User: The target is the UPF0251 protein AF_0666 from Archaeoglobus.

Target sequence: MFRWRKGKCRGRKLRDIYISGLPAVRAMIPEPGTGKKPVAINLAEAEALRLVDYEEMSFDDAAAKMGVSKATVWRLVNAARKKMAKAVFEGRAILITKGGELERL

Starting nanobody, numbered sequentially along the chain: QVQLQESGGGLVQAGGSLRLSCVASGRTSKEDVMVWFRQAPGKERKFVAAISELSTIYAESVKGRFTISRDNAKNTVHLQMNSLKPEDTAVYYCHSYNEERNTEYWGKGTQVTVSS

Computed backbone of the complex, before any changes:
Amino acid sequence: MFRWRKGKCRGRKLRDIYISGLPAVRAMIPEPGTGKKPVAINLAEAEALRLVDYEEMSFDDAAAKMGVSKATVWRLVNAARKKMAKAVFEGRAILITKGGELERL
Amino acid sequence: QVQLQESGGGLVQAGGSLRLSCVASGRTSKEDVMVWFRQAPGKERKFVAAISELSTIYAESVKGRFTISRDNAKNTVHLQMNSLKPEDTAVYYCHSYNEERNTEYWGKGTQVTVSS
Repeated sequence: MFRWRKGKCRGRKLRDIYISGLPAVRAMIPEPGTGKKPVAINLAEAEALRLVDYEEMSFDDAAAKMGVSKATVWRLVNAARKKMAKAVFEGRAILITKGGELERL
Repeated sequence: QVQLQESGGGLVQAGGSLRLSCVASGRTSKEDVMVWFRQAPGKERKFVAAISELSTIYAESVKGRFTISRDNAKNTVHLQMNSLKPEDTAVYYCHSYNEERNTEYWGKGTQVTVSS
């Protein structure tokens, strides 16, 4: 179990997102590649994608598990899905990034 | 505002080595993906290597010969280029991007010329 926090901007509060599984890979390589830069998917996006699309949880159940609103889960899943599509159709590698502060619990 | 400055380019014989550096001025984030691109005359700019906090990735043409590394304390990214070939001749550009912040920056480039 990990706690993930997006980097703070002035005037915004820190939000905790709970991550219960990490990706098995740190990158996915296209064949063939197109010479374009990688697409970056952060750990929060990866977790939302895992719970909703891999584990087939409802958005409500995923939201409860991640400690966030259903709207936040929807935003993260949609970002991840769009990035996956970009990677395939632009021939770009997927790079898993932290995208925030990560703390093991 | 971030400015990227490459250094370490030059003329080298085939089989030789060079080490490129890219220093960021201003505030960068360790969460940025740092990338090296290269552009040969008359050709499109092509991805060479990228580094994030978790991993590195290389273009197939340079895998095993080039190594990207990052020193966050010095806001510097390096590209160690070994076993250089004439086809590695290009202007090498440093690039930084962060998809969450929707930001990207480019350096001005450093020339690498590999003679046979």

Advisor: Every structure and binding effect discussed here is a computational prediction, not a measurement.

User: Binder S52, E53 and S55 rest against target L95, K98 and R26 respectively, and binder E100 hydrogen-bonds to target N42. Does S52E+E53D+S55D+E100Q weaken or strengthen the association?

Advisor: Neither, by prediction, so the starting design remains the running best. The binder shifts: E52 hydrogen-bonds to the target backbone at K98 and G99, and D55 forms a salt bridge with target R26, while D53 and Q100 have no stable partner. Gains and losses may cancel.

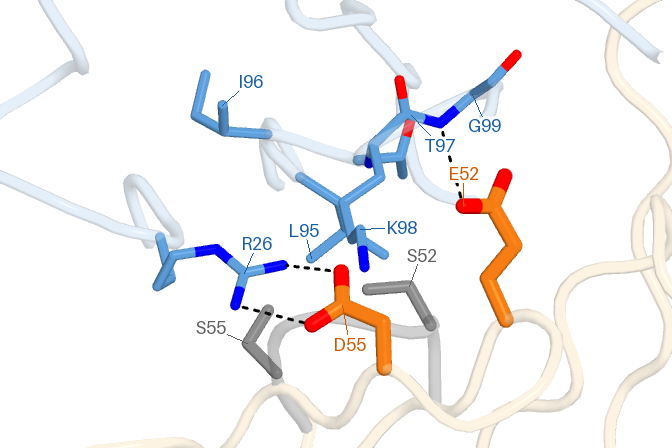
S52E and S55D near target R26, L95 and K98, with old side chains gray, new ones orange and target residues blue. Here and below, any dashes link polar atoms that lie close in one sampled model; the text counts only contacts that most of the models share.

User: Binder E99 forms a salt bridge with target K83 and a hydrogen bond to the target's A40 backbone. Is E99D likely to hurt the interaction?

Advisor: No, predicted binding stays about the same. The shorter aspartate hardly reaches either partner, so those bonds may be dispensable, or offset by a new one from binder S52 to the target's I96 backbone.

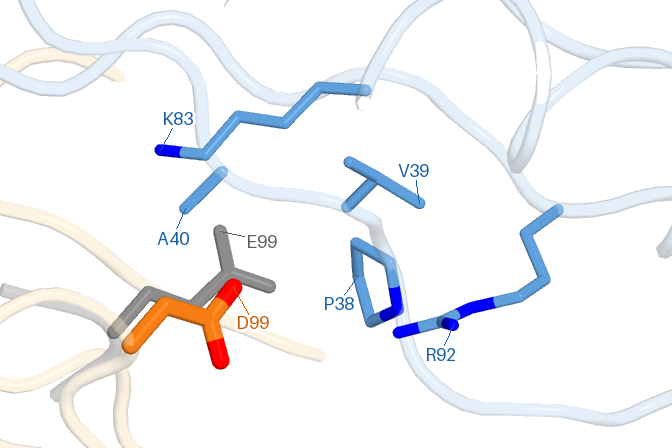
E99D beside target A40 and K83.

User: Binder Y97 lies against target K37 and hydrogen-bonds to the target's P38 backbone. If Y97M were the only difference from the running best, would binding remain the same?

Advisor: Yes, it is predicted to be similar. Methionine loses the hydrogen bond but still touches K37, suggesting that packing along this lysine matters more than the hydroxyl.

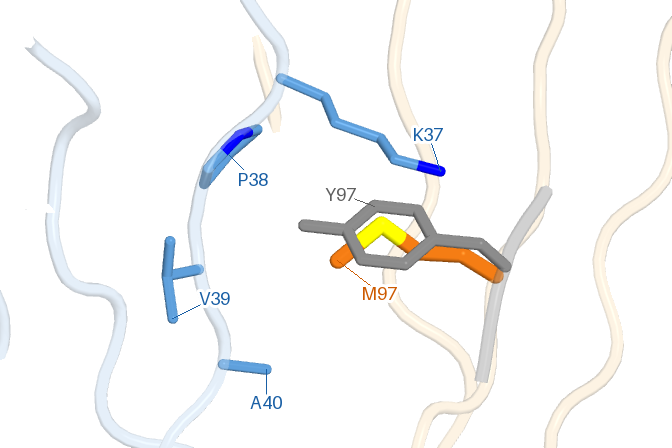
Y97M beside target K37 and P38.

User: Binder E100 bonds to target N42 but sits near the like charge of target E45. Does E100L weaken or strengthen the association?

Advisor: It weakens it in the prediction. Leucine touches target K6 instead, and losing the N42 bond probably costs more than removing the repulsion saves.

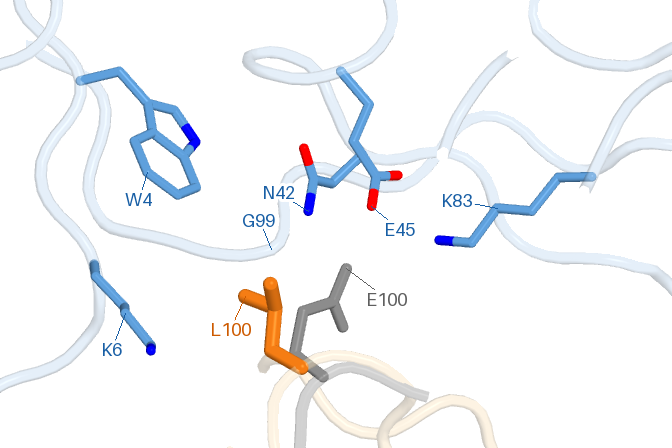
E100L among target K6, N42 and E45.

User: Binder K30 grazes target E101, while S52, L54 and Y97 meet target L95, I96 through K98, and K37 respectively. Would K30G+S52N+L54N+Y97S hurt the interaction?

Advisor: Yes, predicted binding is far worse, and the binder has no reliable placement. Losing the nonpolar bulk of L54 and Y97 is a plausible cause, but no single substitution can be blamed.

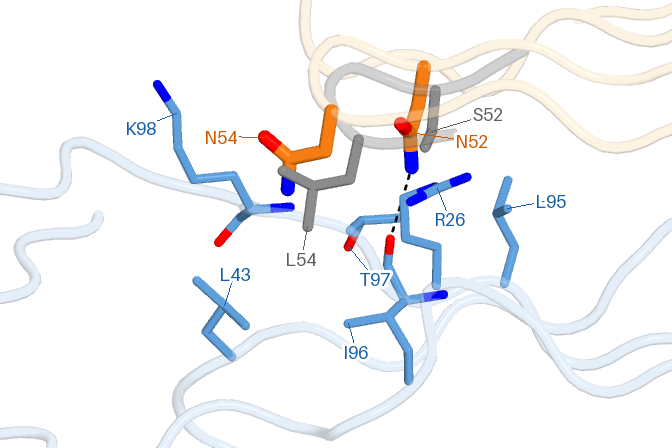
L54N and S52N near target L95, I96, T97 and K98.

User: With only E100Q, which replaces the binder's acid beside target N42 and E45 with an amide, would binding remain the same?

Advisor: No, it is predicted to decrease. Glutamine hydrogen-bonds to E45 rather than N42, again suggesting that the N42 bond is the valuable one.

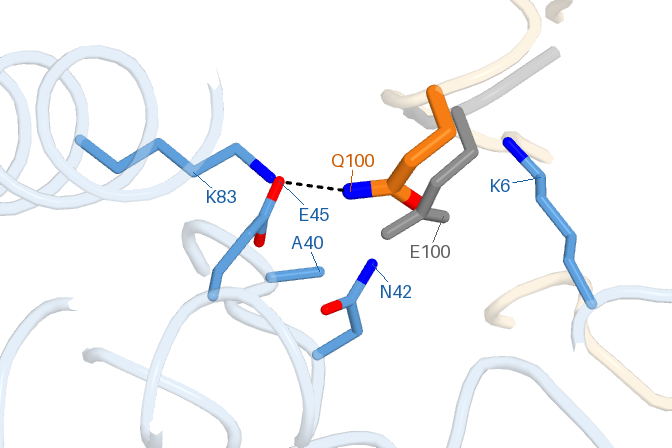
E100Q beside target N42 and E45.

User: Binder L54 touches target I96 through K98, I57 touches target I29, and Y97 and E104 hold target K37, the latter by a salt bridge. Does L54F+I57L+Y97H+E104R weaken or strengthen the association?

Advisor: It greatly weakens the predicted association, leaving no trustworthy model of the contacts. Arginine may repel K37, though the other substitutions could matter as much.

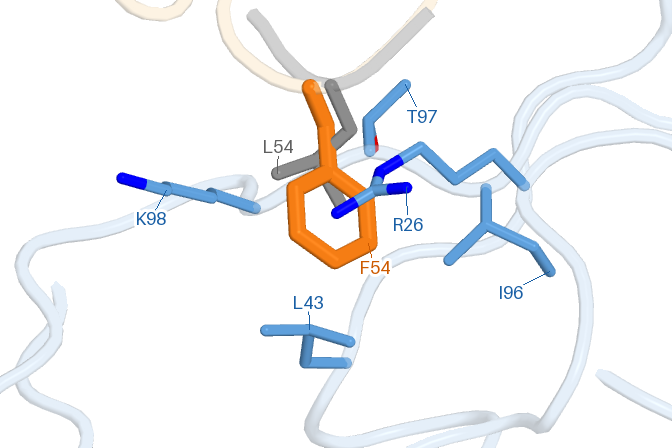
L54F near target R26, I96, T97 and K98.

User: Binder S55 rests on target R26. Is S55D alone likely to hurt the interaction?

Advisor: Yes, it is predicted to hurt. Aspartate forms a salt bridge with R26, but binder E99 loses its bond to the target's A40 backbone. E99D loses that bond without penalty, so the contacts do not readily explain this result.

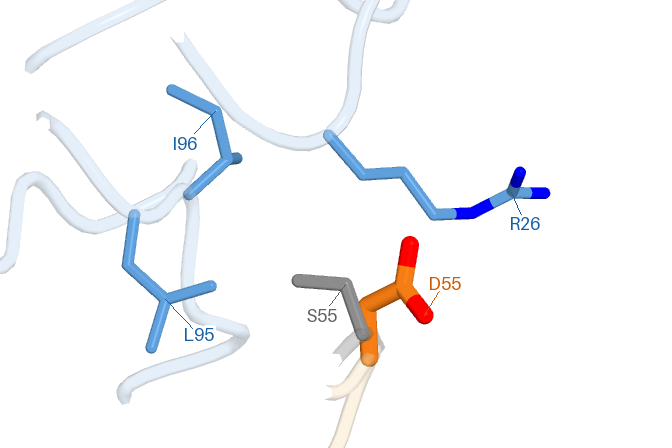
S55D beside target R26, L95 and I96.

User: Binder I57 sits against target I29. If I57Y were the only change, would binding remain the same?

Advisor: No, computed binding decreases. Tyrosine keeps I29 and adds target P38 and A93, but binder V33 leaves target L95 and binder E99 loses its backbone bond to target A40. The bulky ring may push other parts of the interface apart.

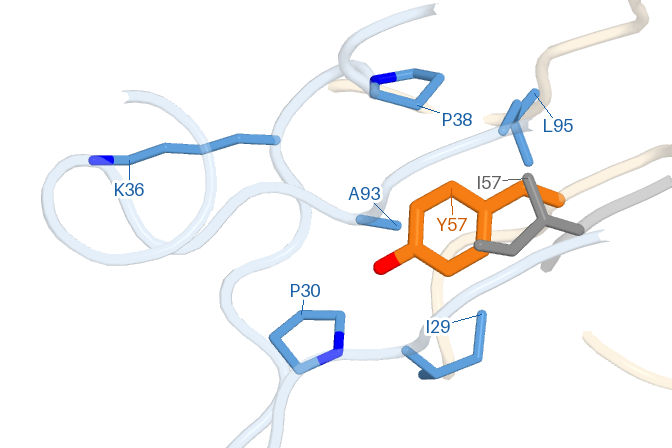
I57Y among target I29, P38, A93 and L95.

User: Binder L54 contacts target I96 through K98, Y97 and E104 contact target K37, and E100 bonds to target N42. Does L54E+Y97W+E100F+E104Y weaken or strengthen the association?

Advisor: It is predicted to weaken it severely, with no dependable arrangement of the complex. The design removes two bonding acids and puts a charge in a packing position, any of which could contribute.

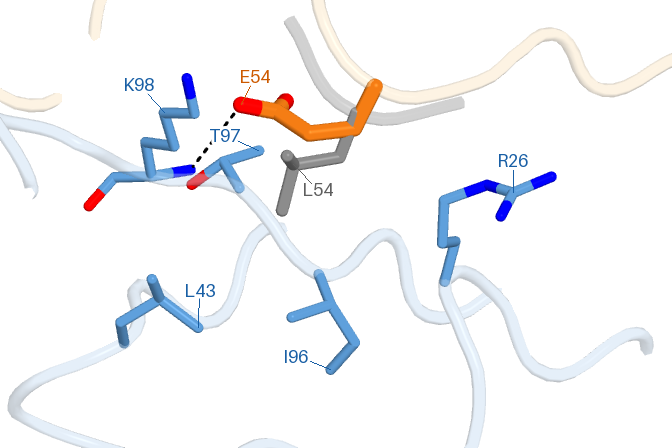
L54E near target R26, I96 and K98.

User: Is E100M, at the binder glutamate that bonds to target N42, likely to hurt the interaction?

Advisor: Yes, predicted binding falls. Like leucine, methionine settles against target K6. All three single substitutions here lose the N42 bond and fare worse, so glutamate seems worth keeping despite the nearby negative charge.

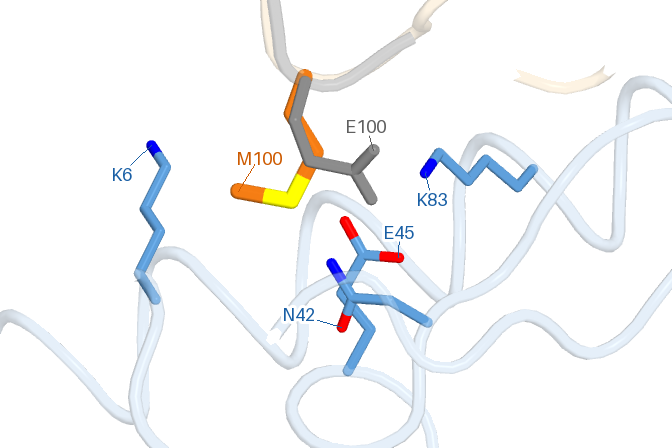
E100M among target K6, N42 and E45.

User: Binder E53, S55, I57 and Y97 touch target K98, R26, I29 and K37 respectively. With E53Q+S55M+I57Q+Y97V, would binding remain the same?

Advisor: No, it is expected to drop steeply, and the binder's position is too uncertain to assign contacts. Polar glutamine may suit I29 poorly and valine may be too short for K37, but these effects cannot be separated.

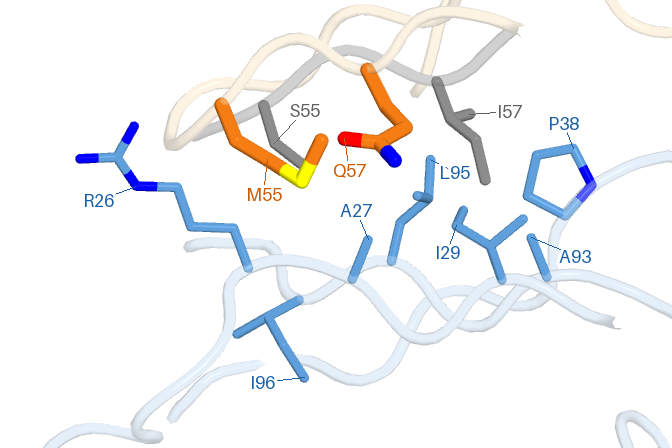
S55M and I57Q near target R26, I29 and L95.

User: Binder V33 leans on target L95. Does V33S weaken or strengthen the association?

Advisor: It sharply weakens the predicted association, and no convincing complex emerges. Serine is smaller and polar, so a hydrophobic contact with L95 is probably central, although valine may also help shape the binder's CDR1 loop.

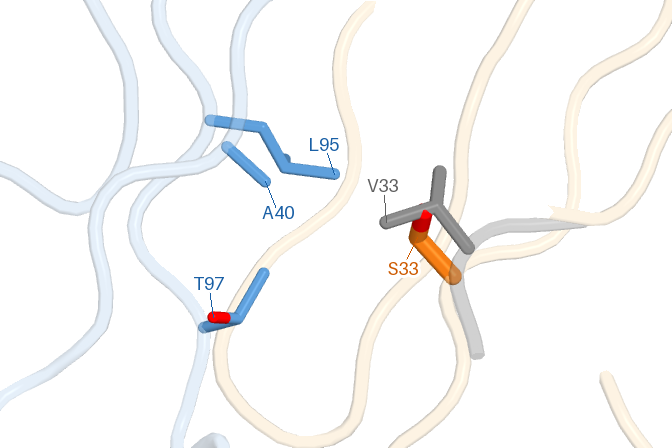
V33S near target A40, L95 and T97.

User: Binder S52 and L54 line the target's L95 to K98 stretch, while binder Y97 and E104 engage target K37. Is S52L+L54R+Y97G+E104D likely to hurt the interaction?

Advisor: Yes, the predicted loss is large, and the binder cannot be placed with confidence. Arginine near target R26 and K98 could be repelled, and glycine offers K37 no side chain, but neither effect is isolated.

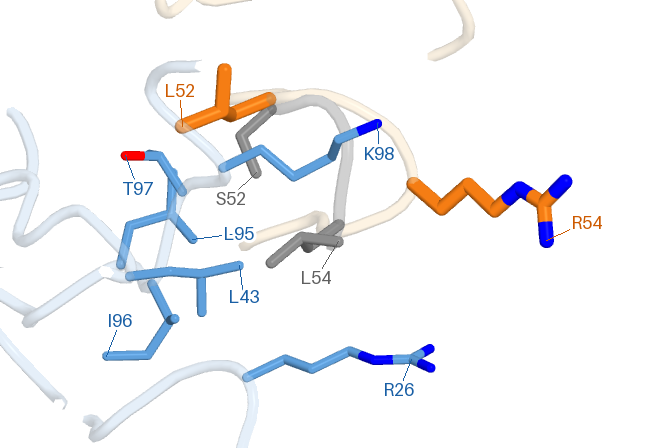
L54R and S52L laid onto the earlier design's pose, near target R26, L95 and K98.

User: Binder Y97 contacts target K37 and P38. If Y97P were the only difference, would binding remain the same?

Advisor: No, modelled binding decreases. Proline only brushes K37, binder E99 loses target A40, and binder E100 loses its bond to target N42. Proline's constrained backbone probably distorts this part of CDR3.

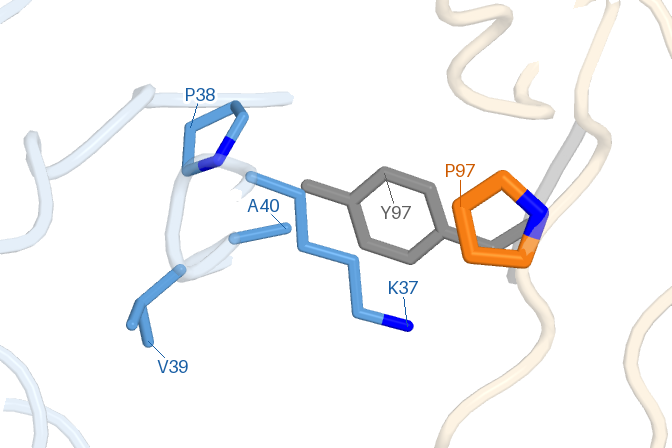
Y97P beside target K37, P38 and A40.

User: Y97F removes the binder hydroxyl that bonds to the target's P38 backbone, keeping the ring that lies on target K37. Does it weaken or strengthen the association?

Advisor: It strengthens the predicted association and becomes the running best. Phenylalanine contacts both K37 and target A40, while binder I57 gains target P38 and binder F47 loses target K36. With methionine neutral and proline worse, the site seems to prefer a fully nonpolar aromatic ring.

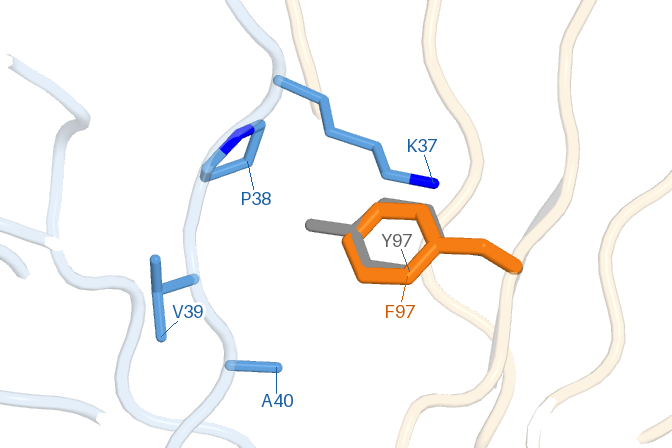
Y97F beside target K37, P38 and A40.

User: In that design, binder E53 rests against target K98. Is adding E53D likely to hurt the interaction?

Advisor: No, it is predicted to help, making Y97F+E53D the running best. Aspartate still touches K98 and now hydrogen-bonds to the target backbone at K98 and G99, while binder S52 and S55 gain bonds to the target's I96 backbone. The shorter acid probably lets CDR2 sit more snugly.

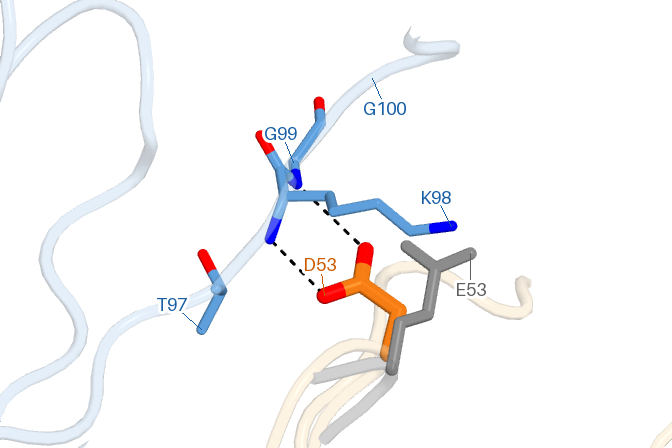
E53D beside target T97, K98 and G99.

User: Binder S52 and S55 now bond to target I96 and touch target L95 and R26 respectively. Binder I57 meets target I29 and L95, and binder E99 meets target A40 and K83. With S52G+S55G+I57V+E99S added, would binding remain the same?

Advisor: No, it is predicted to increase, and this becomes the running best. Both glycines and the serine only skim the target, valine sits against target A93 and L95, and binder F47 gains target K36 and K37. Smaller side chains may let the surfaces settle together, but no one substitution can take the credit.

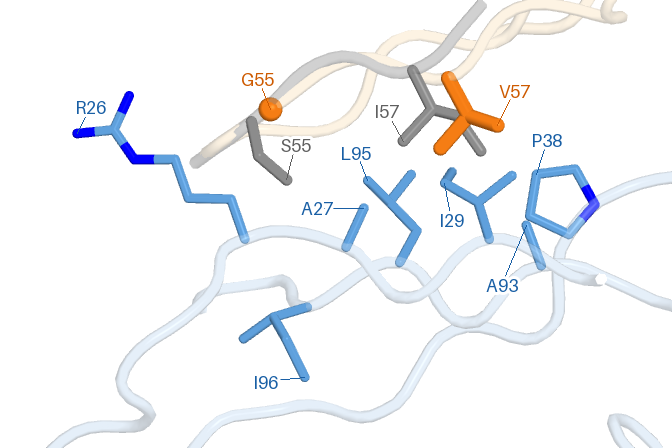
I57V and S55G among target R26, I29, A93 and L95.

User: Which design is best overall?

Advisor: The one carrying S52G+E53D+S55G+I57V+Y97F+E99S. It is predicted to bind far better than the start, with a confidently modelled interface.

Its sequence: QVQLQESGGGLVQAGGSLRLSCVASGRTSKEDVMVWFRQAPGKERKFVAAIGDLGTVYAESVKGRFTISRDNAKNTVHLQMNSLKPEDTAVYYCHSFNSERNTEYWGKGTQVTVSS

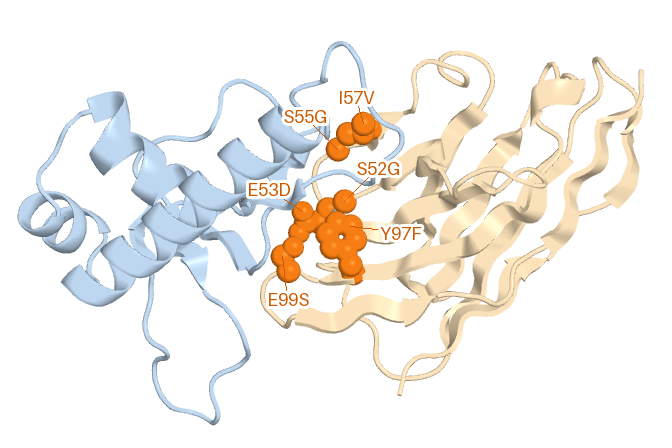
The whole final complex, with the target pale blue, the binder pale orange and side chains that differ from the start as orange spheres.

User: What does this target want from a binder?

Advisor: The predictions favor nonpolar packing along the target's A93 to K98 stretch, supplied by binder V33, L54 and V57. The evidence is clearest for V33, since L54 is replaced, and V57 introduced, only alongside other substitutions. At the end of that stretch, they favor a short acid, binder D53, bonding to the target backbone.

Around target K37, they favor phenylalanine at binder position 97. Binder F37, F47, H95 and E104 also surround that lysine, though none is tested alone. Binder position 100 does best as glutamate, apparently for its bond to target N42, and small residues at binder positions 52, 55, 57 and 99 are favored as a group.

On the binder, the predictions argue against serine at 33, tyrosine at 57, proline at 97, aspartate alone at 55, and leucine, methionine or glutamine alone at 100. An added salt bridge or a larger contact patch does not by itself improve predicted binding to this target.